# Side-chain swaps in a minibinder against an HPr family protein

We start with a helical minibinder of 81 residues, which sits with its first three helices against a phosphotransferase system HPr family protein from Desulfomonile tiedjei.

The target: MILNYELLETKLTVSNELGLHARVATMMVQAMQNYSSQVTLVKDGVEVDARSVLGLLLLAATPGCEITVRAYGPDSEQAIQEISRLIQNEEPEKG

The starting design: GEFKEDAALLLAGVIEYAKDMGISKEKIKQIKKVLLKFLKEGEEIDEEAKKLVREEFKELKGFSDEEFIRRVKKLLKELEN

Co-folded model of the target and the binder:
């Protein structure tokens, strides 16, 4: 079955203490393997694929910066929620 | 030691990717500074991150392992300046 999907676009603030660094970028690439939607991140006019660790690092998104997430596909809402979780990590796992 | 090599790997991949996208030398310089702040000395860089960067870098440029290592070593020398 072929469905028409809407392009979802949302602005998120990077609140992770270390920003969009190598670990977060890797976790994002790995997480996106669970989704079918095409997902890109945009910062300062640069658009990169959420499945490219080099692209994600290229954004150089520091804590406090704003990025735009663009998602198109059957699970775009869930993909955006996962990205939001990764860049807005509130606490370290360790107590 | 190994941290500097890991940092150079990530930076080399990002710099070549940025050049491929047509990003200016001035902006690339700014990106390098931010990425170096992310790469805190003494912290372990995830092995999966290094694997993904290496794979994307090789796909992006088609470099042999020898050429990849050569590029990484060149960047290491530049970072020490």
């Amino acid at each position: 079955m072929i469905l028409n999907y809407e392009l979802l676009e949302t602005k998120l603030t990077v609140s992770n203490e270390l920003g969009l660094h190598a670990r977060v970028a890797t976790m994002m690439v790995q997480a996106m393997q669970n989704y079918s939607s095409q997902v890109t991140l945009v910062k300062d006019g640069v658009e990169v694929d959420a499945r490219s660790v080099l692209g994600l690092l290229l954004l150089a998104a520091t804590p406090g910066c704003e990025i735009t997430v663009r998602a198109y596909g059957p699970d775009s809402e869930q993909a955006i929620q996962e990205i939001s979780r990764l860049i807005q990590n509130e606490e370290p796992e360790k107590g | 030691g190994e941290f500097k090599e890991d940092a150079a790997l990530l930076l080399a991949g990002v710099i070549e990717y940025a050049k491929d996208m047509g990003i200016s030398k001035e902006k690339i310089k700014q990106i390098k500074k931010v990425l170096l702040k992310f790469l805190k000395e003494g912290e372990e860089i995830d092995e999966e991150a290094k694997k993904l960067v290496r794979e994307e870098f090789k796909e992006l440029k088609g470099f042999s392992d020898e050429e990849f290592i050569r590029r990484v070593k060149k960047l290491l020398k530049e970072l020490e300046n």

The binder's first helix lies over target Leu54, Leu57 and Leu58. Its second runs past target Leu57 and Leu58 to Ala60, Thr62 and His21. Its third rests on target Thr26, Val29 and Val53, with binder Glu56 hydrogen bonding to target Ser52 and the backbone just beyond.

All the structures and binding changes we discuss are computed, not measured. Each round makes swaps in the best design so far, which we call the reference.

## V14P/E48Q/E56L

In the V14P/E48Q/E56L variant, the predicted interaction is greatly weakened. No reliable pose emerges, so we reason from the old contacts. Binder Val14 lies against target Leu57 and Leu58, and proline could distort its helix. Leucine cannot make binder Glu56's hydrogen bonds. The glutamine, replacing a neighbor of target Thr26, seems milder, but we cannot separate the effects.

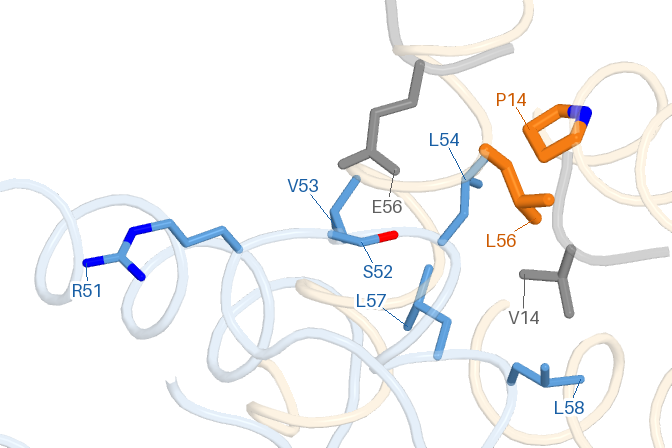
E56L and V14P are laid onto the earlier pose near target Ser52, Leu54 and Leu58, with old side chains gray, new ones orange and target residues blue. Only one of the repeated predictions is pictured each time, with dashes for its possible hydrogen bonds; a bond that most other predictions lack is treated as absent in the text.

## V14M/Y17L/A49L

Compared with the reference, the binder carrying V14M/Y17L/A49L loses predicted affinity. Binder Met14 keeps target Leu57 but trades Leu58 for Leu54. Binder Leu17 holds target Leu54 and Leu58 without the tyrosine's contact with Gly55, while binder Leu49 reaches target Val53. The surface stays hydrophobic, so the trouble may be shape.

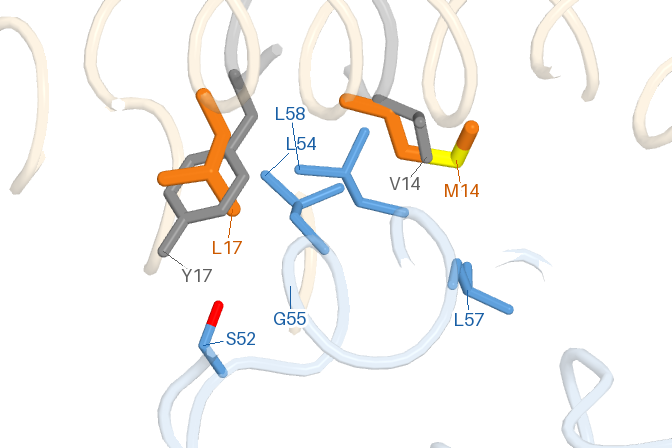
Y17L and V14M appear beside target Leu54, Gly55, Leu57 and Leu58.

## A18K/I31W/A49H

With A18K/I31W/A49H in place, the target is predicted to be engaged far worse, and the binder has no dependable placement. Binder Ile31 fits against target Leu58 and Ala60, while the alanines only graze the target. Every replacement is larger, so crowding is a reasonable guess.

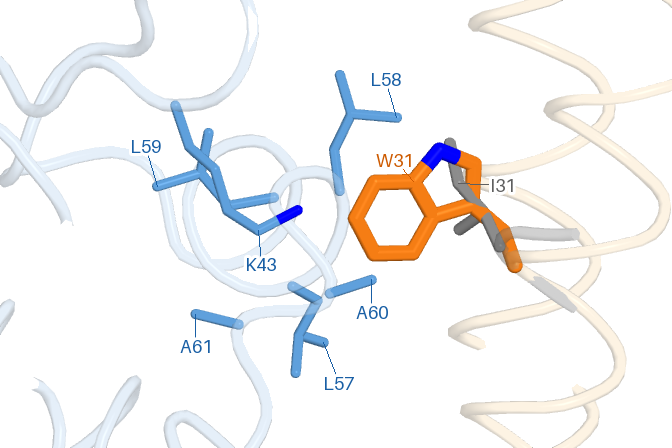
I31W is overlaid on the earlier pose near target Leu57, Leu58 and Ala60.

## L10F/V14I/M21K

Next comes L10F/V14I/M21K, which hurts predicted binding. Binder Phe10 makes fuller contact with target Ala22 and Leu57, and binder Ile14 keeps the valine's partners. However, binder Lys21 gives up target Leu58 and merely brushes Glu47, and binder Leu35 shifts from target Leu57 to Ala60. These rearrangements may outweigh what the ring adds.

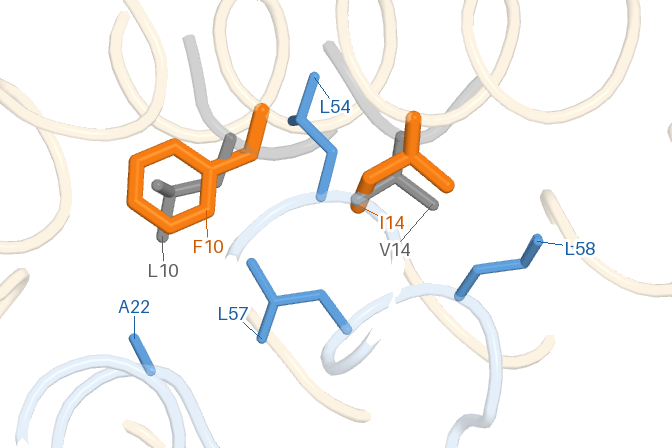
V14I and L10F are shown with target Ala22, Leu57 and Leu58.

## I31L/L35R/E56D

After I31L/L35R/E56D, the modelled interface is plausibly much less stable, and the pose is uncertain. Leucine reshapes the binder's contact with target Leu58 and Ala60, and arginine brings charge to where binder Leu35 meets target Leu57. Aspartate keeps binder Glu56's charge but may be too short for its hydrogen bonds.

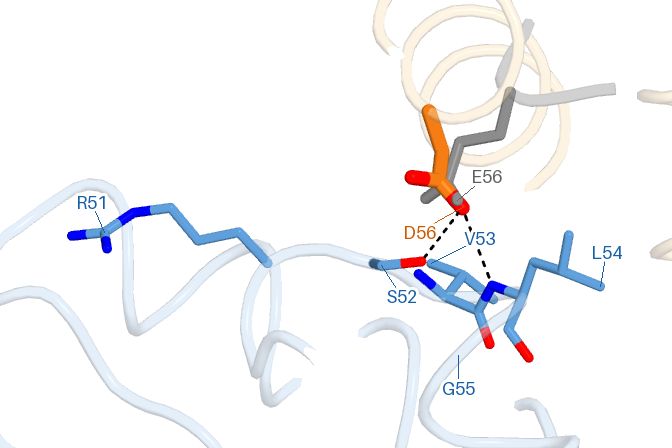
E56D is drawn with target Ser52, Val53 and Leu54.

## Y17K

Our next entry, Y17K, is a predicted improvement on the reference. Binder Lys17 still touches target Leu54 and Leu58, as lysine's hydrocarbon stem allows, and its charged tip can presumably stay in water. It drops target Gly55, and binder Ile23 loses target Leu58, so contacts alone do not explain the gain. Y17K enters the reference.

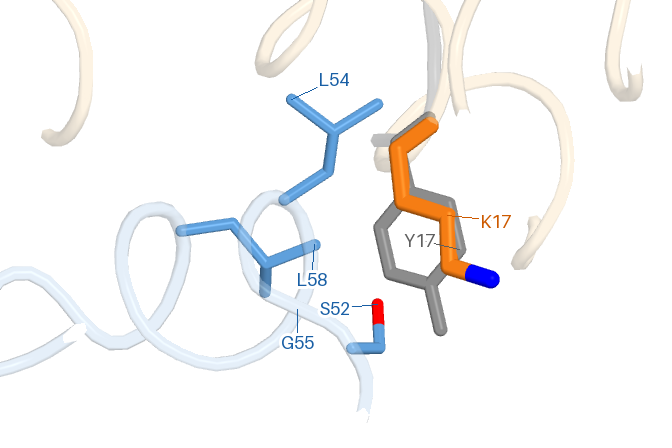
Y17K is shown against target Leu54, Gly55 and Leu58.

## A18T/L35F/L52Y

In the A18T/L35F/L52Y variant, the computed interaction is much weaker, with no trustworthy pose. Binder Leu52 nestles among target Thr26, Val29 and Val53, where a rigid tyrosine may not fit. The other swaps add bulk near target Leu58 and Leu57, so the cause could lie there too.

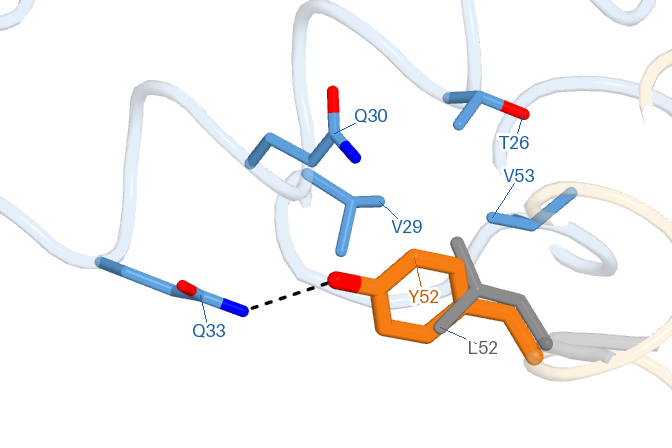
L52Y appears beside target Thr26, Val29 and Val53.

## G13S/E43A

Relative to the reference, the binder carrying G13S/E43A gains predicted affinity. Binder Ser13 settles against target Leu54, which glycine hardly reached, and serine may also steady the helix. Binder position 43 has no consistent target contact before or after. Elsewhere, binder Ile23 regains target Leu58, while binder Phe38 leaves target His21 and Ala60. We carry both swaps forward without knowing which matters more.

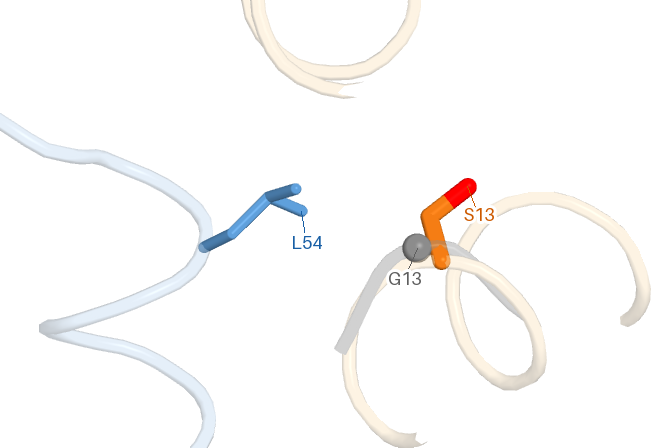
G13S is drawn next to target Leu54.

## L35G/E48K

With L35G/E48K in place, predicted engagement of the target is far poorer. Binder Leu35 only skims target Leu57 in this reference, and glycine loses even that. Binder Lys48 abandons the glutamate's contact with target Thr26 and just grazes Gln30. Glycine may also loosen the second helix, a cost that contacts would not show.

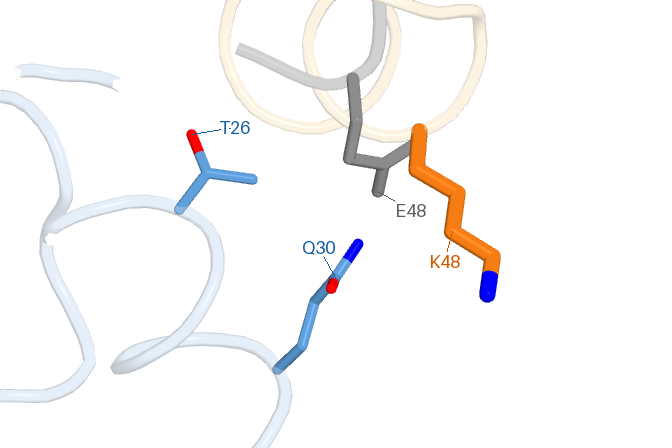
E48K is shown with target Thr26 and Gln30.

## V34E/E56W

We turn to V34E/E56W, which badly hurts predicted binding and leaves the pose unresolved. Glutamate puts a charge where binder Val34 meets the nonpolar target Ala60. Tryptophan, unlike binder Glu56, has no carboxylate to accept hydrogen bonds from target Ser52 and the backbone of Val53 and Leu54. Either could be costly.

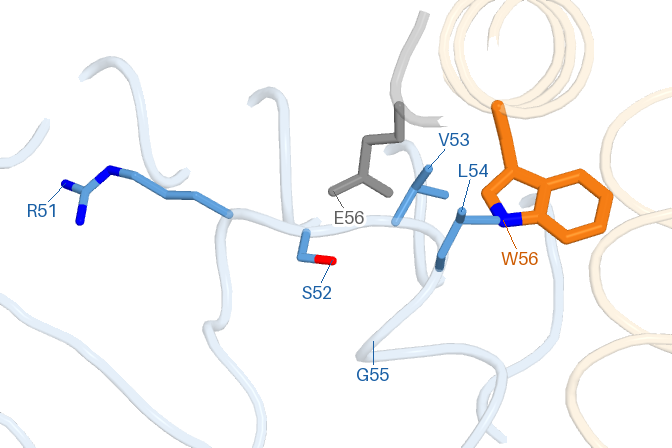
E56W is laid onto the earlier pose beside target Ser52, Val53 and Leu54.

## L10E/L52M

The modelled interface after L10E/L52M is plausibly far less stable, and no convincing arrangement appears. Binder Leu10 rests on target Leu57, an awkward neighbor for a carboxylate. Methionine keeps binder position 52 hydrophobic, but may fit target Thr26, Val29 and Val53 less snugly than branched leucine.

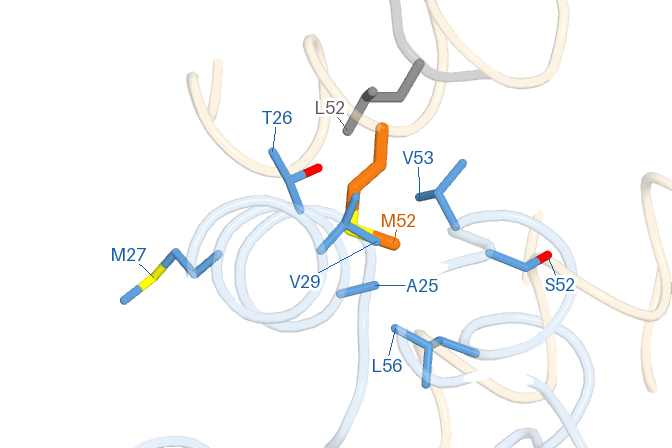
L52M is overlaid on the earlier pose among target Thr26, Val29 and Val53.

## F38Q/F57H/L75A

The entry F38Q/F57H/L75A improves on the reference in predicted binding. Binder Phe38 lay against target Thr62; the glutamine instead hydrogen bonds to the backbone of target Leu18 and touches His21. Binder position 57 still only brushes target Leu54, and position 75 has no steady contact. Binder Met21 and Leu35 also pick up target Leu58 and Leu57, respectively. The hydrogen bond is an attractive explanation, though untested alone, and all three swaps join the reference.

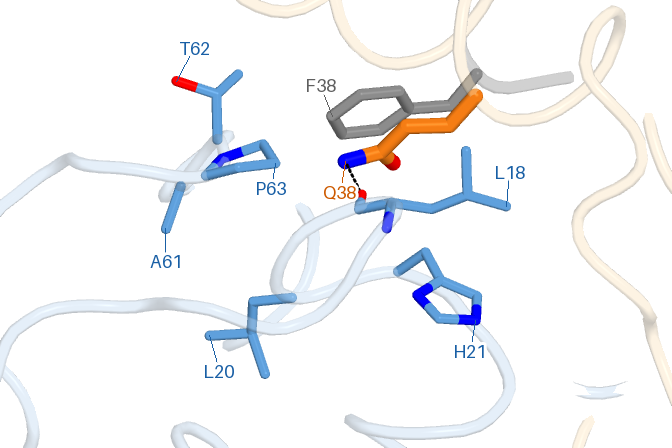
F38Q is shown with target Leu18, His21 and Thr62.

## E44Q/E56N/L60D

In the E44Q/E56N/L60D variant, the predicted interaction is sharply weakened. Binder Asn56 makes no steady contact, forfeiting the glutamate's hydrogen bonds to target Ser52 and the backbone of Val53 and Leu54. The other swaps alter only glancing contacts, with target Ala22, Arg23 and Leu54. New contacts elsewhere, including a hydrogen bond from binder Gln38 to the backbone of target Ala61, do not compensate. Losing Glu56 is the likeliest cause.

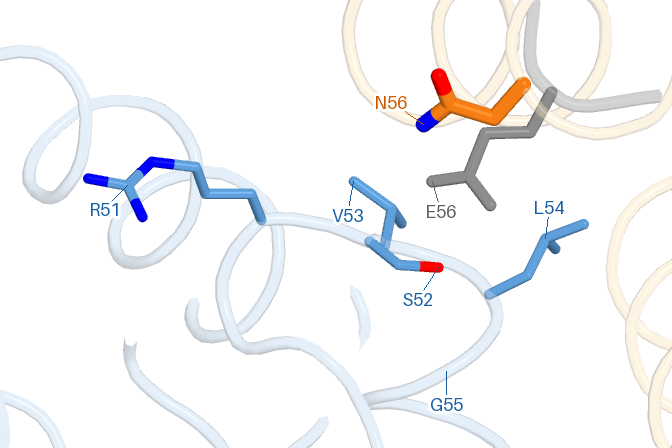
E56N appears alongside target Ser52, Val53 and Leu54.

## I23G/V34I

Against the reference, the binder carrying I23G/V34I shows a large loss of predicted affinity. Binder Ile34 keeps the valine's partners, target Ala60 and Thr62. But glycine removes binder Ile23's contact with target Leu58, and binder Leu35 loses target Leu57. Thinner coverage of these leucines, or a floppier binder loop, could be responsible.

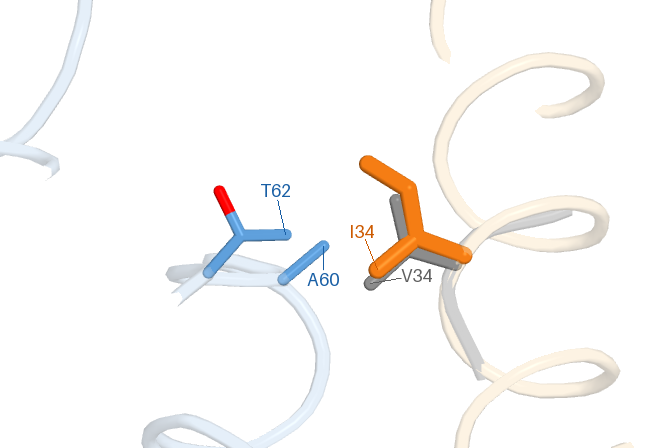
V34I is drawn with target Ala60 and Thr62.

## A18E/A49S/L52A

With A18E/A49S/L52A in place, the target is expected to be engaged far less well. Binder Ser49 turns a simple contact with target Thr26 into a hydrogen bond, and binder Glu18, like the alanine, grazes target Leu58. Binder Ala52, however, loses target Thr26 and Val29 and scarcely reaches Val53. The vacated hydrophobic space probably costs more than the new bond returns.

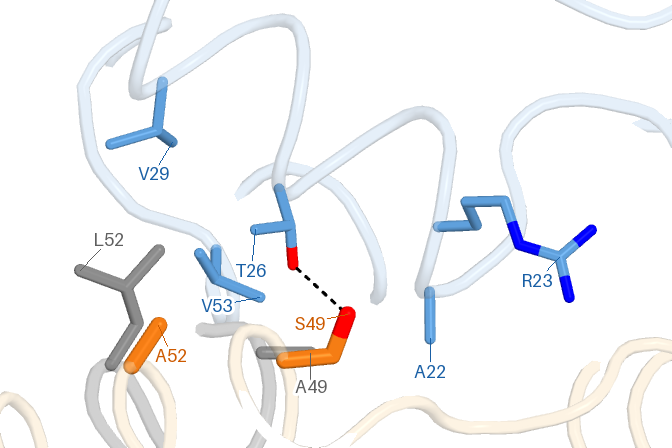
L52A and A49S are shown near target Thr26, Val29 and Val53.

## M21R

We evaluate M21R, which neither clearly helps nor hurts predicted binding. Binder Met21 lies against target Val48 and Leu58, whereas arginine hydrogen bonds to the backbone of target Glu47. The polar gain seems to balance the hydrophobic loss, and the reference keeps methionine.

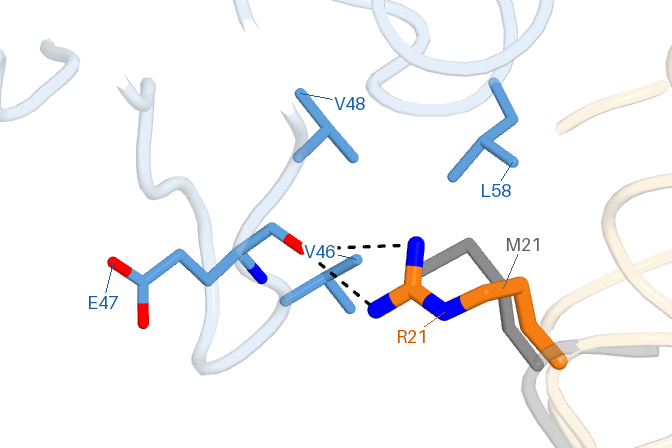
M21R appears beside target Glu47, Val48 and Leu58.

## The resulting design

The best design carries G13S/Y17K/F38Q/E43A/F57H/L75A. Its predicted binding is far better than the starting design's, and its interface is modelled with confidence. Here binder Ala43 also touches target His21.

Its sequence: GEFKEDAALLLASVIEKAKDMGISKEKIKQIKKVLLKQLKEGAEIDEEAKKLVREEHKELKGFSDEEFIRRVKKALKELEN

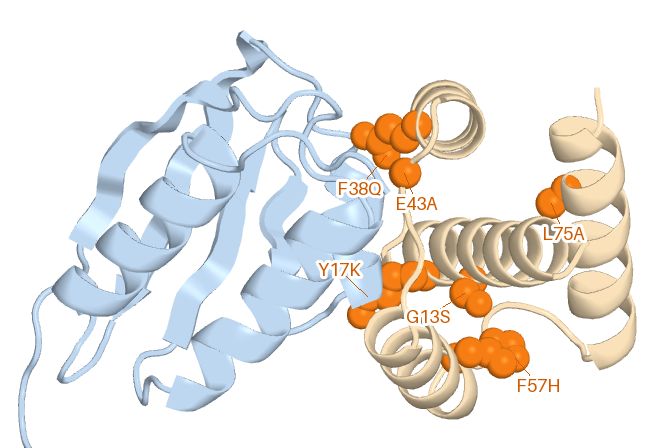
The whole final complex has the target in pale blue, the binder in pale orange, and side chains that differ from the start as orange spheres.

## What this target wants

The predictions favor a close hydrophobic fit over target Leu54, Leu57 and Leu58 and the neighboring Ala60, supplied by binder Leu10, Val14, Ile23, Ile31, Val34, Leu35 and Val53. Binder Leu52 covers target Thr26, Val29 and Val53, with the small Ala49 alongside.

They also favor glutamate at binder position 56, whose length and charge appear suited to target Ser52 and the adjoining backbone. Every variant replacing Glu56 or Leu52 is predicted to bind far worse, although each carries other swaps too.

Polar side chains find room around this core. Lysine at binder position 17 is the only gain isolated by a single swap. Serine at 13 and glutamine at 38 belong to favorable combinations, and position 21 accepts methionine or arginine.

What the predictions suggest avoiding is charge or extra bulk within the hydrophobic patch, trimming its side chains to alanine or glycine, and proline or glycine in place of helical contact residues.